# Mutational analysis of a minibinder against an actinomycete DUF6817 protein

Target, a DUF6817 domain-containing protein from Actinomycetes (possibly a single domain of it): MSATLARWQADPAIQAAGLCHACYGTDGFDVSLMRLDERPVLGALIGQPAEELVYLYGSCDRAAVYPQFRSDGPVIFRDRFTGETHCPSEKDCRAFMELTAANELDVLARDSALAAKHSAGLFRLFKQARGYLSDAAWQACEEQLGSAPWER

Starting binder, 67 residues: MDEDYLELLRIVIKYLIFHRQNGKDDGVSDEEVVEKLSKIIKDYGDKYGIDSELVEKMIKFVRSVLR

Here is the predicted structure of the unmutated complex.
């Protein structure tokens, strides 16, 4: 994940958040490294901007949020830890999608069964969210996910 | 952020996730992991000239995770 973000020339805060993305856990996975009352410790380690991205990534209620990534309205995030909603800035939405793309591409690159199962759905998500992706991230999504040999 | 610091952070995070996923079955206690990672962090910091304040923050992070 971090090597991918570095290759895309993502901001340093995004790269650090990528390294630490699982610290508070992720929706659908049961591994976490830190309790939420320990956020100041992570902030001291990677800086506040990067820590805020880690929280945004870990707090994302994916089922509620992924459909929001369209060109026709604001992105309304639901925080799965608090149940509250908020509207991140465009910059934070872009950072969120950069992290999401890097993580999903790295996972699918390492697991061909997951790639076969999820590539089409992820490509639809990233195509829908194209306006939030960097050019480097979108190019990687097209190259890895856009070729569906099963259609032929 | 310095490339050497990011690489050290990557090593530490990967080790912590591995330990968390395998639990106590590998026979390594939380205290042993703290000691081993603290040595790795200090040695790596000395080798690549990482600021001692950042080294101490990373050790504190490891202690926080394994508390």
């Amino acid at each position: 994940m971090s090597a991918t973000l570095a290759r895309w020339q993502a901001d340093p805060a995004i790269q650090a958040a990528g390294l630490c993305h699982a610290c508070y856990g992720t929706d659908g996975f049961d591994v976490s490294l830190m309790r939420l009352d320990e956020r100041p410790v992570l902030g001291a380690l990677i800086g506040q901007p990067a820590e805020e991205l880690v929280y945004l990534y870990g707090s994302c209620d994916r089922a509620a949020v992924y459909p929001q990534f369209r060109s026709d309205g604001p992105v309304i995030f639901r925080d799965r830890f608090t149940g509250e909603t908020h509207c991140p800035s465009e910059k934070d939405c872009r950072a969120f999608m950069e992290l999401t793309a890097a993580n999903e591409l790295d996972v699918l690159a390492r697991d061909s069964a997951l790639a076969a199962k999820h590539s089409a759905g992820l490509f639809r998500l990233f195509k829908q969210a194209r306006g939030y992706l960097s050019d480097a991230a979108w190019q990687a999504c097209e190259e890895q996910l856009g070729s569906a040999p099963w259609e032929r | 952020m310095d490339e050497d610091y990011l690489e050290l952070l990557r090593i530490v995070i990967k080790y912590l996730i591995f330990h968390r996923q395998n639990g106590k079955d590998d026979g390594v206690s939380d205290e042993e992991v703290v000691e081993k990672l603290s040595k790795i962090i200090k040695d790596y910091g000395d080798k690549y000239g990482i600021d001692s304040e950042l080294v101490e923050k990373m050790i504190k992070f490891v202690r926080s995770v394994l508390r």

The site was largely hydrophobic. It included the target's helical residues A16, L19, C20, C23, V41, L42, A44, L45 and I46, together with a loop carrying S32, L33, M34 and E38. The binder met it mainly with helices 1 and 3. Helix 1 ran from the target's L45, A16 and L19 toward L33, while helix 3 lay along A44, L45 and V41 and ended near E38.

All structures and binding outcomes here were computed, and none has been measured. Each trial introduced one or more mutations into the best design so far, called the incumbent, and was compared with it.

## 1. Y5L

Y5, in binder helix 1, formed a hydrogen bond to the backbone of the target's L45. After Y5L, the interface was predicted to be less stable, and the starting design remained the incumbent.

The leucine could not be placed reliably, so its contacts were unknown. It is shorter than tyrosine and has neither the ring nor the hydroxyl, and this trial alone could not show which loss mattered.

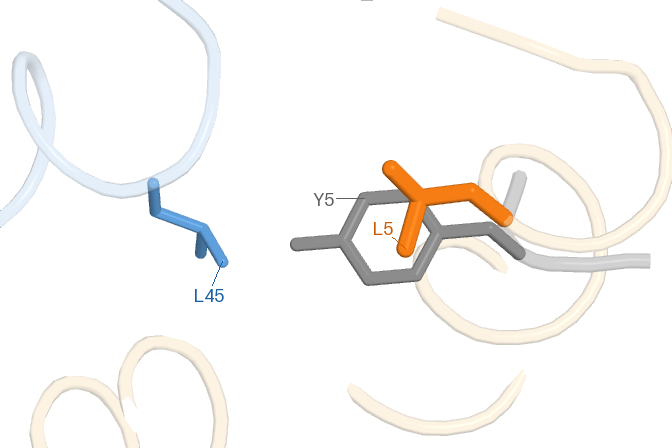
Y5L beside the target's L45, with the old side chain in gray, the new one in orange and the target in blue. Only one of the repeated predictions is pictured each time, with dashes for its possible hydrogen bonds; the discussion ignores those that don't recur across predictions.

## 2. F61W

F61, in binder helix 3, sat among the target's C23, M34, V41, L42 and L45. Replacing it with tryptophan was predicted to loosen the binder's grip, and the mutation was discarded.

W61 kept M34, V41 and L45 but no longer reached C23 or L42. Elsewhere, binder I13 gained contact with L19, while binder L9 lost L45 and S64 lost its nonpolar contact with V41. The larger indole probably could not settle into the hollow that had accommodated a phenyl ring.

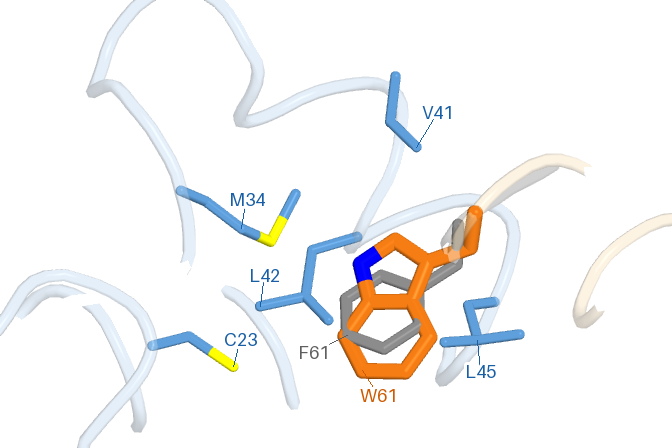
F61W with the target's C23, M34, V41, L42 and L45.

## 3. S64D

S64, near the end of binder helix 3, hydrogen-bonded to the target's E38 and rested against V41. In the predictions, S64D was a regression from the incumbent.

D64 only grazed those residues, and binder F61 lost C23. New contacts from binder R20 to the L33 backbone, Q21 to V31 and V65 to M34 did not compensate. Aspartate likely suited this spot poorly because it exchanged a hydrogen-bond donor for a negative charge beside the acidic E38.

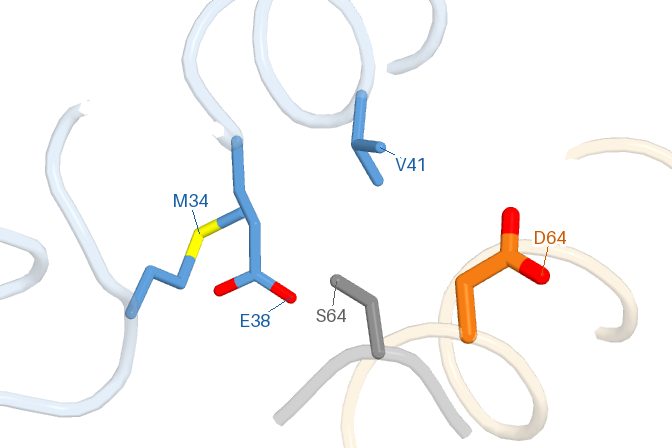
S64D with the target's M34, E38 and V41.

## 4. L6F

L6, in binder helix 1, lay against the target's A16 and L19. With L6F, binding was expected to be better, and this variant became the incumbent.

F6 retained both partners and extended to S2 and Q15, although binder M1 lost A16 and L9 lost C20. The broad, flat ring presumably covered more of this patch than leucine had.

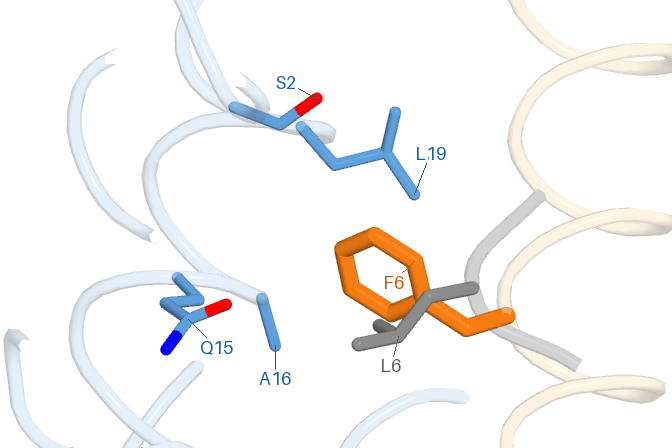
L6F with the target's S2, Q15, A16 and L19.

## 5. L9P

In the new incumbent, L9 of binder helix 1 bridged the target's L19 and L45. The modelled interface was far less stable after L9P, which was rejected.

No dependable position emerged for the proline. It lacks the backbone NH needed for a helical hydrogen bond, so it probably distorted helix 1 as well as removing a hydrophobic side chain from the middle of the interface.

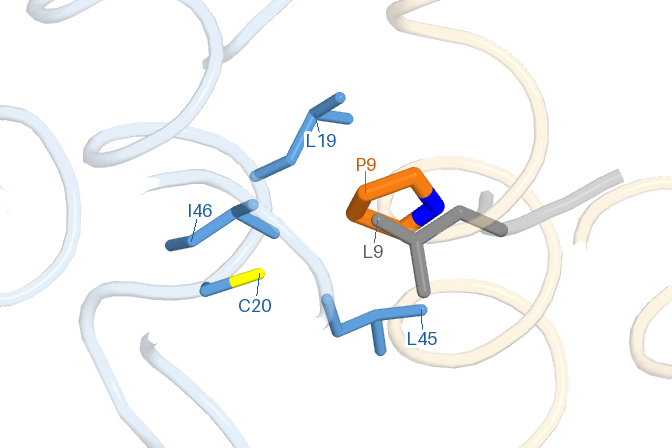
L9P with the target's L19, C20, L45 and I46.

## 6. R10L

R10, in binder helix 1, leaned against the target's L19. R10L weakened the predicted grip on the target, so the incumbent stood.

L10 still touched L19, and the contacts did not explain the decline. Making this position more hydrophobic brought it no new partner.

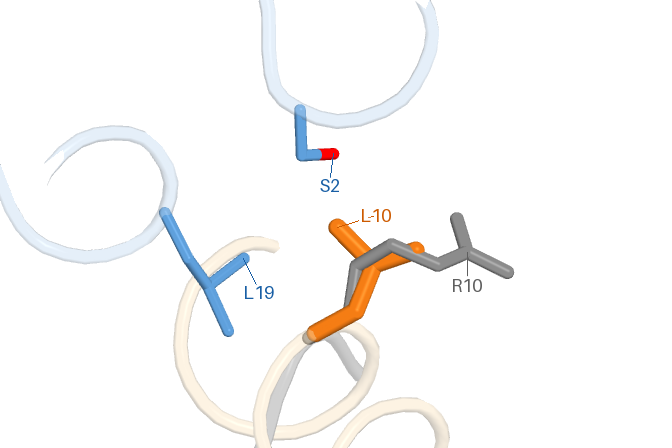
R10L with the target's S2 and L19.

## 7. F6L+K60A+S64T

In helix 1, binder F6 covered the target's S2, Q15, A16 and L19. In helix 3, K60 brushed V41 and S64 hydrogen-bonded to E38. Together, the three mutations produced essentially no predicted change from the incumbent, which was retained.

L6 touched only A16, A60 had no consistent partner, and T64 rested against E38 and V41 without the hydrogen bond. Binder M1 regained A16 and L9 regained C20. Gains may have offset the loss of the ring at position 6, but the individual effects could not be separated.

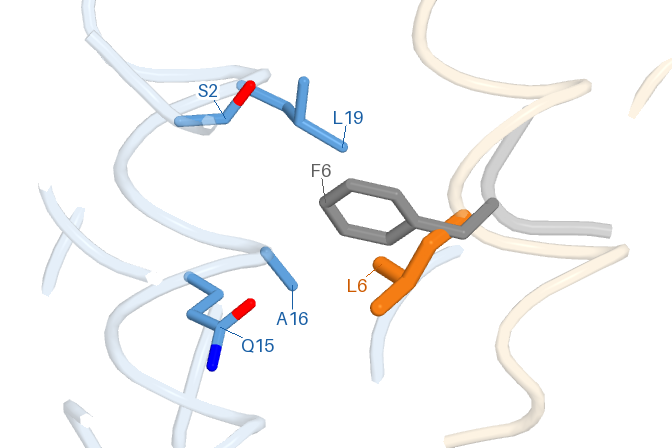
F6L, one of this trial's mutations, with the target's S2, Q15, A16 and L19.

## 8. F6W

Binder F6, still spanning the target's S2, Q15, A16 and L19, was enlarged to tryptophan. Binding was expected to be poorer with F6W, and phenylalanine stayed.

W6 kept A16 and L19 and reached I46, but gave up S2 and Q15. The bulkier ring apparently lay in a different orientation, suggesting that fit mattered more here than hydrophobic area alone.

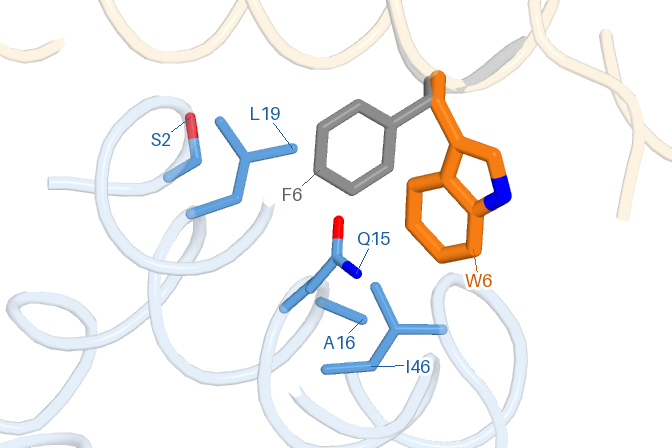
F6W with the target's S2, Q15, A16, L19 and I46.

## 9. F6E

F6E put an acidic side chain in place of the same binder ring, over the target's S2, Q15, A16 and L19. The resulting interface was computed to be much less stable, and the mutation was not kept.

E6 made only marginal contact with S2 and L19 and none with A16, which leucine, phenylalanine and tryptophan had all touched. A carboxylate is costly to strip of water, and this mostly nonpolar patch probably offered little in return.

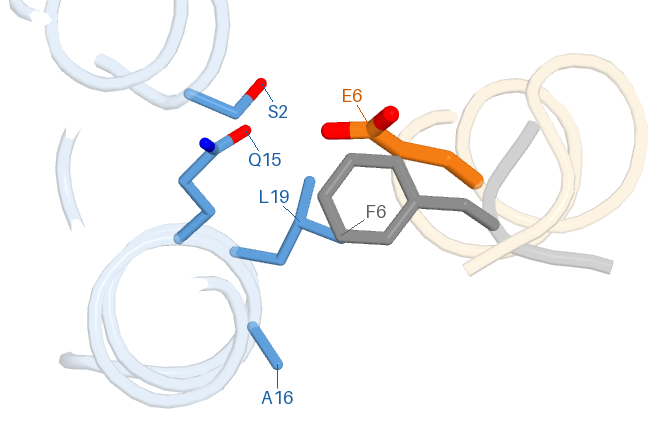
F6E with the target's S2, Q15, A16 and L19.

## 10. V65F

V65, at the end of binder helix 3, touched L33 in the target's loop. V65F sharply loosened the predicted grip, leaving the incumbent in place.

F65 contacted both L33 and M34, but binder F61 lost C23. The ring may have been too large for the space beside the loop, shifting helix 3 enough to unseat F61. An added contact did not by itself mean a better fit.

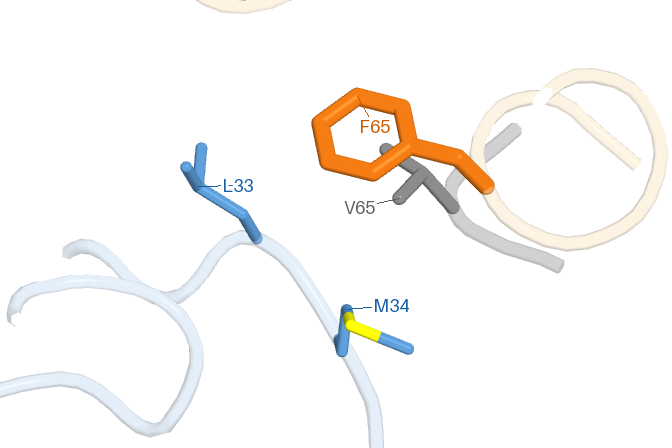
V65F with the target's L33 and M34.

## 11. Y5F

Y5F removed the hydroxyl from binder Y5, whose contact with the target was a hydrogen bond to the L45 backbone. The predictions marked this as an improvement, and the design carrying Y5F+L6F became the incumbent.

F5 made nonpolar contact with L45. Binder K60 settled against V41, while L9 lost L45 and F61 lost V41. The hydrogen bond thus appeared dispensable. Taken with Y5L, this suggested that the useful feature was the aromatic ring, which could cover L45 without bringing a polar group into the interface.

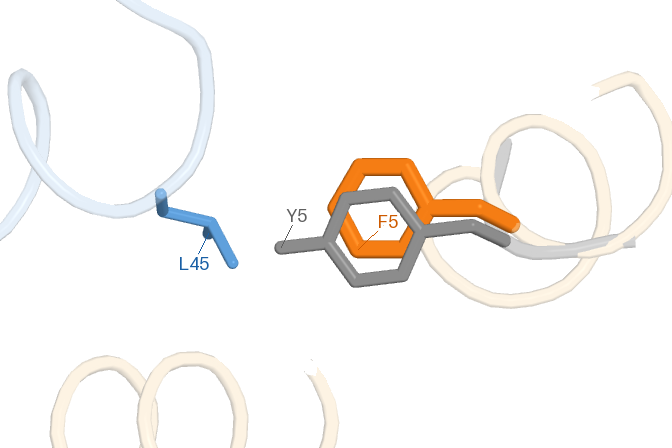
Y5F beside the target's L45.

## 12. V65M

Binder V65, still resting on the target's L33, was changed to methionine. Binding was predicted to be far poorer with V65M, and valine was retained.

The position of M65 was too uncertain to assign contacts. Since both a flexible chain and a rigid ring had fared badly here, the likeliest reading was that there was little room for anything longer than valine.

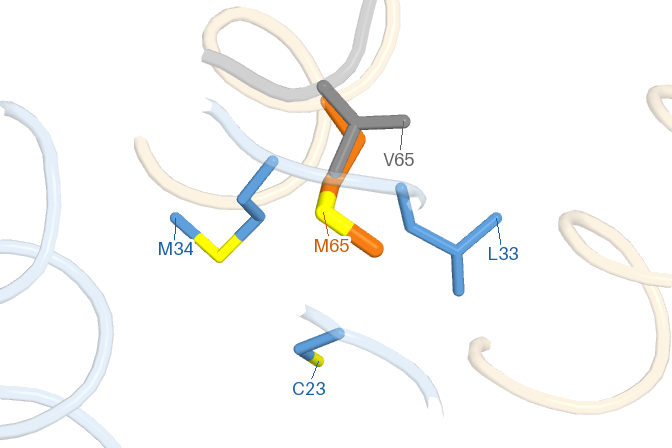
V65M with the target's C23, L33 and M34.

## 13. I13V

I13, in binder helix 1, made only light contact with the target's L19, C20 and L33 in this incumbent. After I13V, the interface was modelled as less stable, and the mutation was dropped.

V13 skimmed the same residues, and binder L9 gained C20, so the contacts gave no clear explanation. Removing a methyl group may have left a small gap, either at the interface or within the binder.

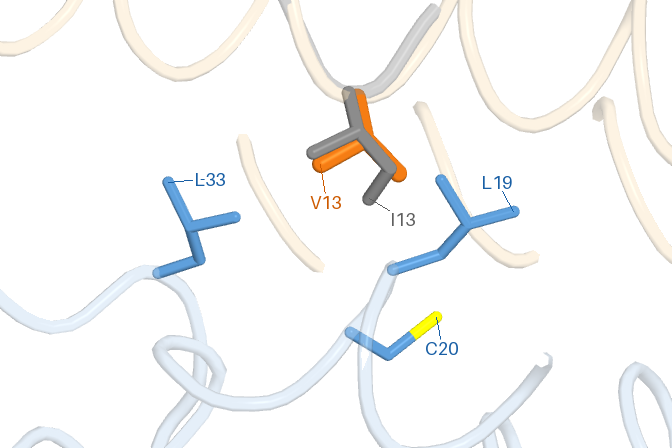
I13V with the target's L19, C20 and L33.

## 14. R10K

In this incumbent, binder R10 hydrogen-bonded to the target's S2 as well as lying against L19. The conservative R10K mutation was predicted to slacken the grip and was not adopted.

K10 kept L19 but lost the bond to S2, so preserving the positive charge was not enough. The lost bond may have contributed, but it could not be a general explanation, because R10L had fared worse against an incumbent in which that bond was not seen.

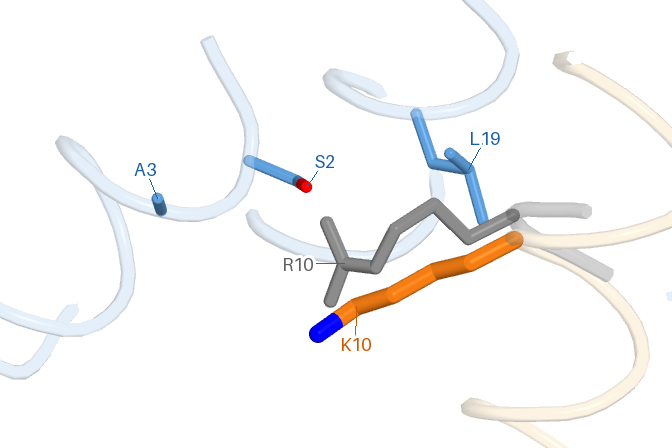
R10K with the target's S2, A3 and L19.

## 15. F6L+R10E+S64T

Before these mutations, binder F6 covered the target's S2, Q15, A16 and L19, R10 bonded to S2 and touched L19, and S64 bonded to E38. The combination was a predicted improvement and became the incumbent, with Y5F carried along.

L6 contacted A16, E10 lay against L19, and T64 met E38 and V41. Neither hydrogen bond survived. Binder L9 and I13 both gained firm contact with C20, while M1 lost I46. Helix 1 may have seated more closely over C20, and threonine's methyl group may have suited V41.

No single mutation could be credited. Trial 7 had shared F6L+S64T without a net gain, which made R10E a candidate, but that design also contained K60A and lacked Y5F. The contacts revealed no charge partner for E10.

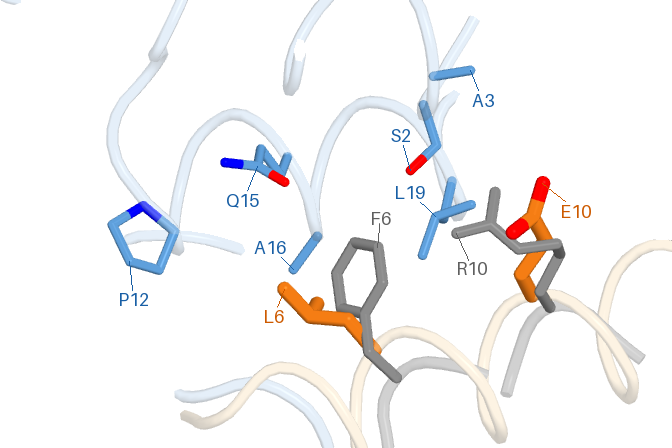
F6L+R10E with the target's S2, A3, P12, Q15, A16 and L19.

## 16. M1F+L9W+F61V

M1, at the binder's N-terminus, touched the target's P12 and A16. L9 lay against L19 and C20, and F61 sat among C23, M34, L42 and L45. With all three mutated, binding was expected to be far poorer, and the incumbent held.

F1 contacted A16 and I46, W9 added L45 to its partners, and V61 touched M34, V41 and L45 but not C23 or L42. Binder L6 gained L19, I13 traded C20 for L33, and K57 bonded to the A44 backbone. Valine may have underfilled the hollow while tryptophan displaced helix 1, although neither effect was isolated. Notably, F61W had also lost C23 and L42.

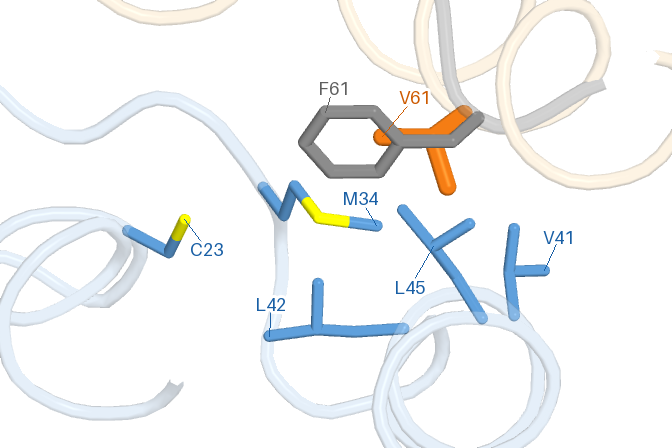
F61V, one of this trial's mutations, with the target's C23, M34, V41, L42 and L45.

## Final design

The best design came from trial 15 and had this sequence: MDEDFLELLEIVIKYLIFHRQNGKDDGVSDEEVVEKLSKIIKDYGDKYGIDSELVEKMIKFVRTVLR

It differed from the start by Y5F+R10E+S64T, position 6 having returned to leucine. Its interface was modelled with confidence, and its predicted binding was far better than that of the starting design.

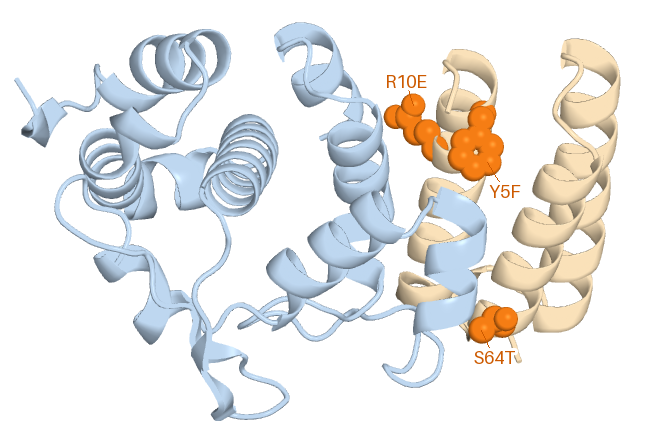
The whole final complex, with the target in pale blue, the binder in pale orange and side chains that differ from the start as orange spheres.

## What the target wants from a binder

The predictions favored a closely fitted, mostly hydrophobic face. On binder helix 1, this meant phenylalanine at position 5 against the target's L45, leucine at 9 over L19 and C20, and isoleucine at 13 beside C20. Position 6 needed a nonpolar side chain over A16: phenylalanine did best among single mutations, although leucine served in the final combination. At position 10, glutamate was favored only as part of that combination, while leucine and lysine each fell short of arginine.

On helix 3, the predictions favored phenylalanine at 61, reaching the target's C23 and L42, a small, uncharged serine or threonine at 64 beside E38, and a compact valine at 65 against L33. Several supporting binder residues were never varied: I17 and R20 at the L33 loop, K57 and M58 near L45, and R67, which formed a salt bridge with E38 but lay close to the like-charged R35.

The predictions argued against proline within helix 1, acidic residues at 6 or 64, tryptophan at 6 or 61, and longer side chains at 65. Overall, they rewarded side chains matched to the available space more consistently than added bulk or individual hydrogen bonds.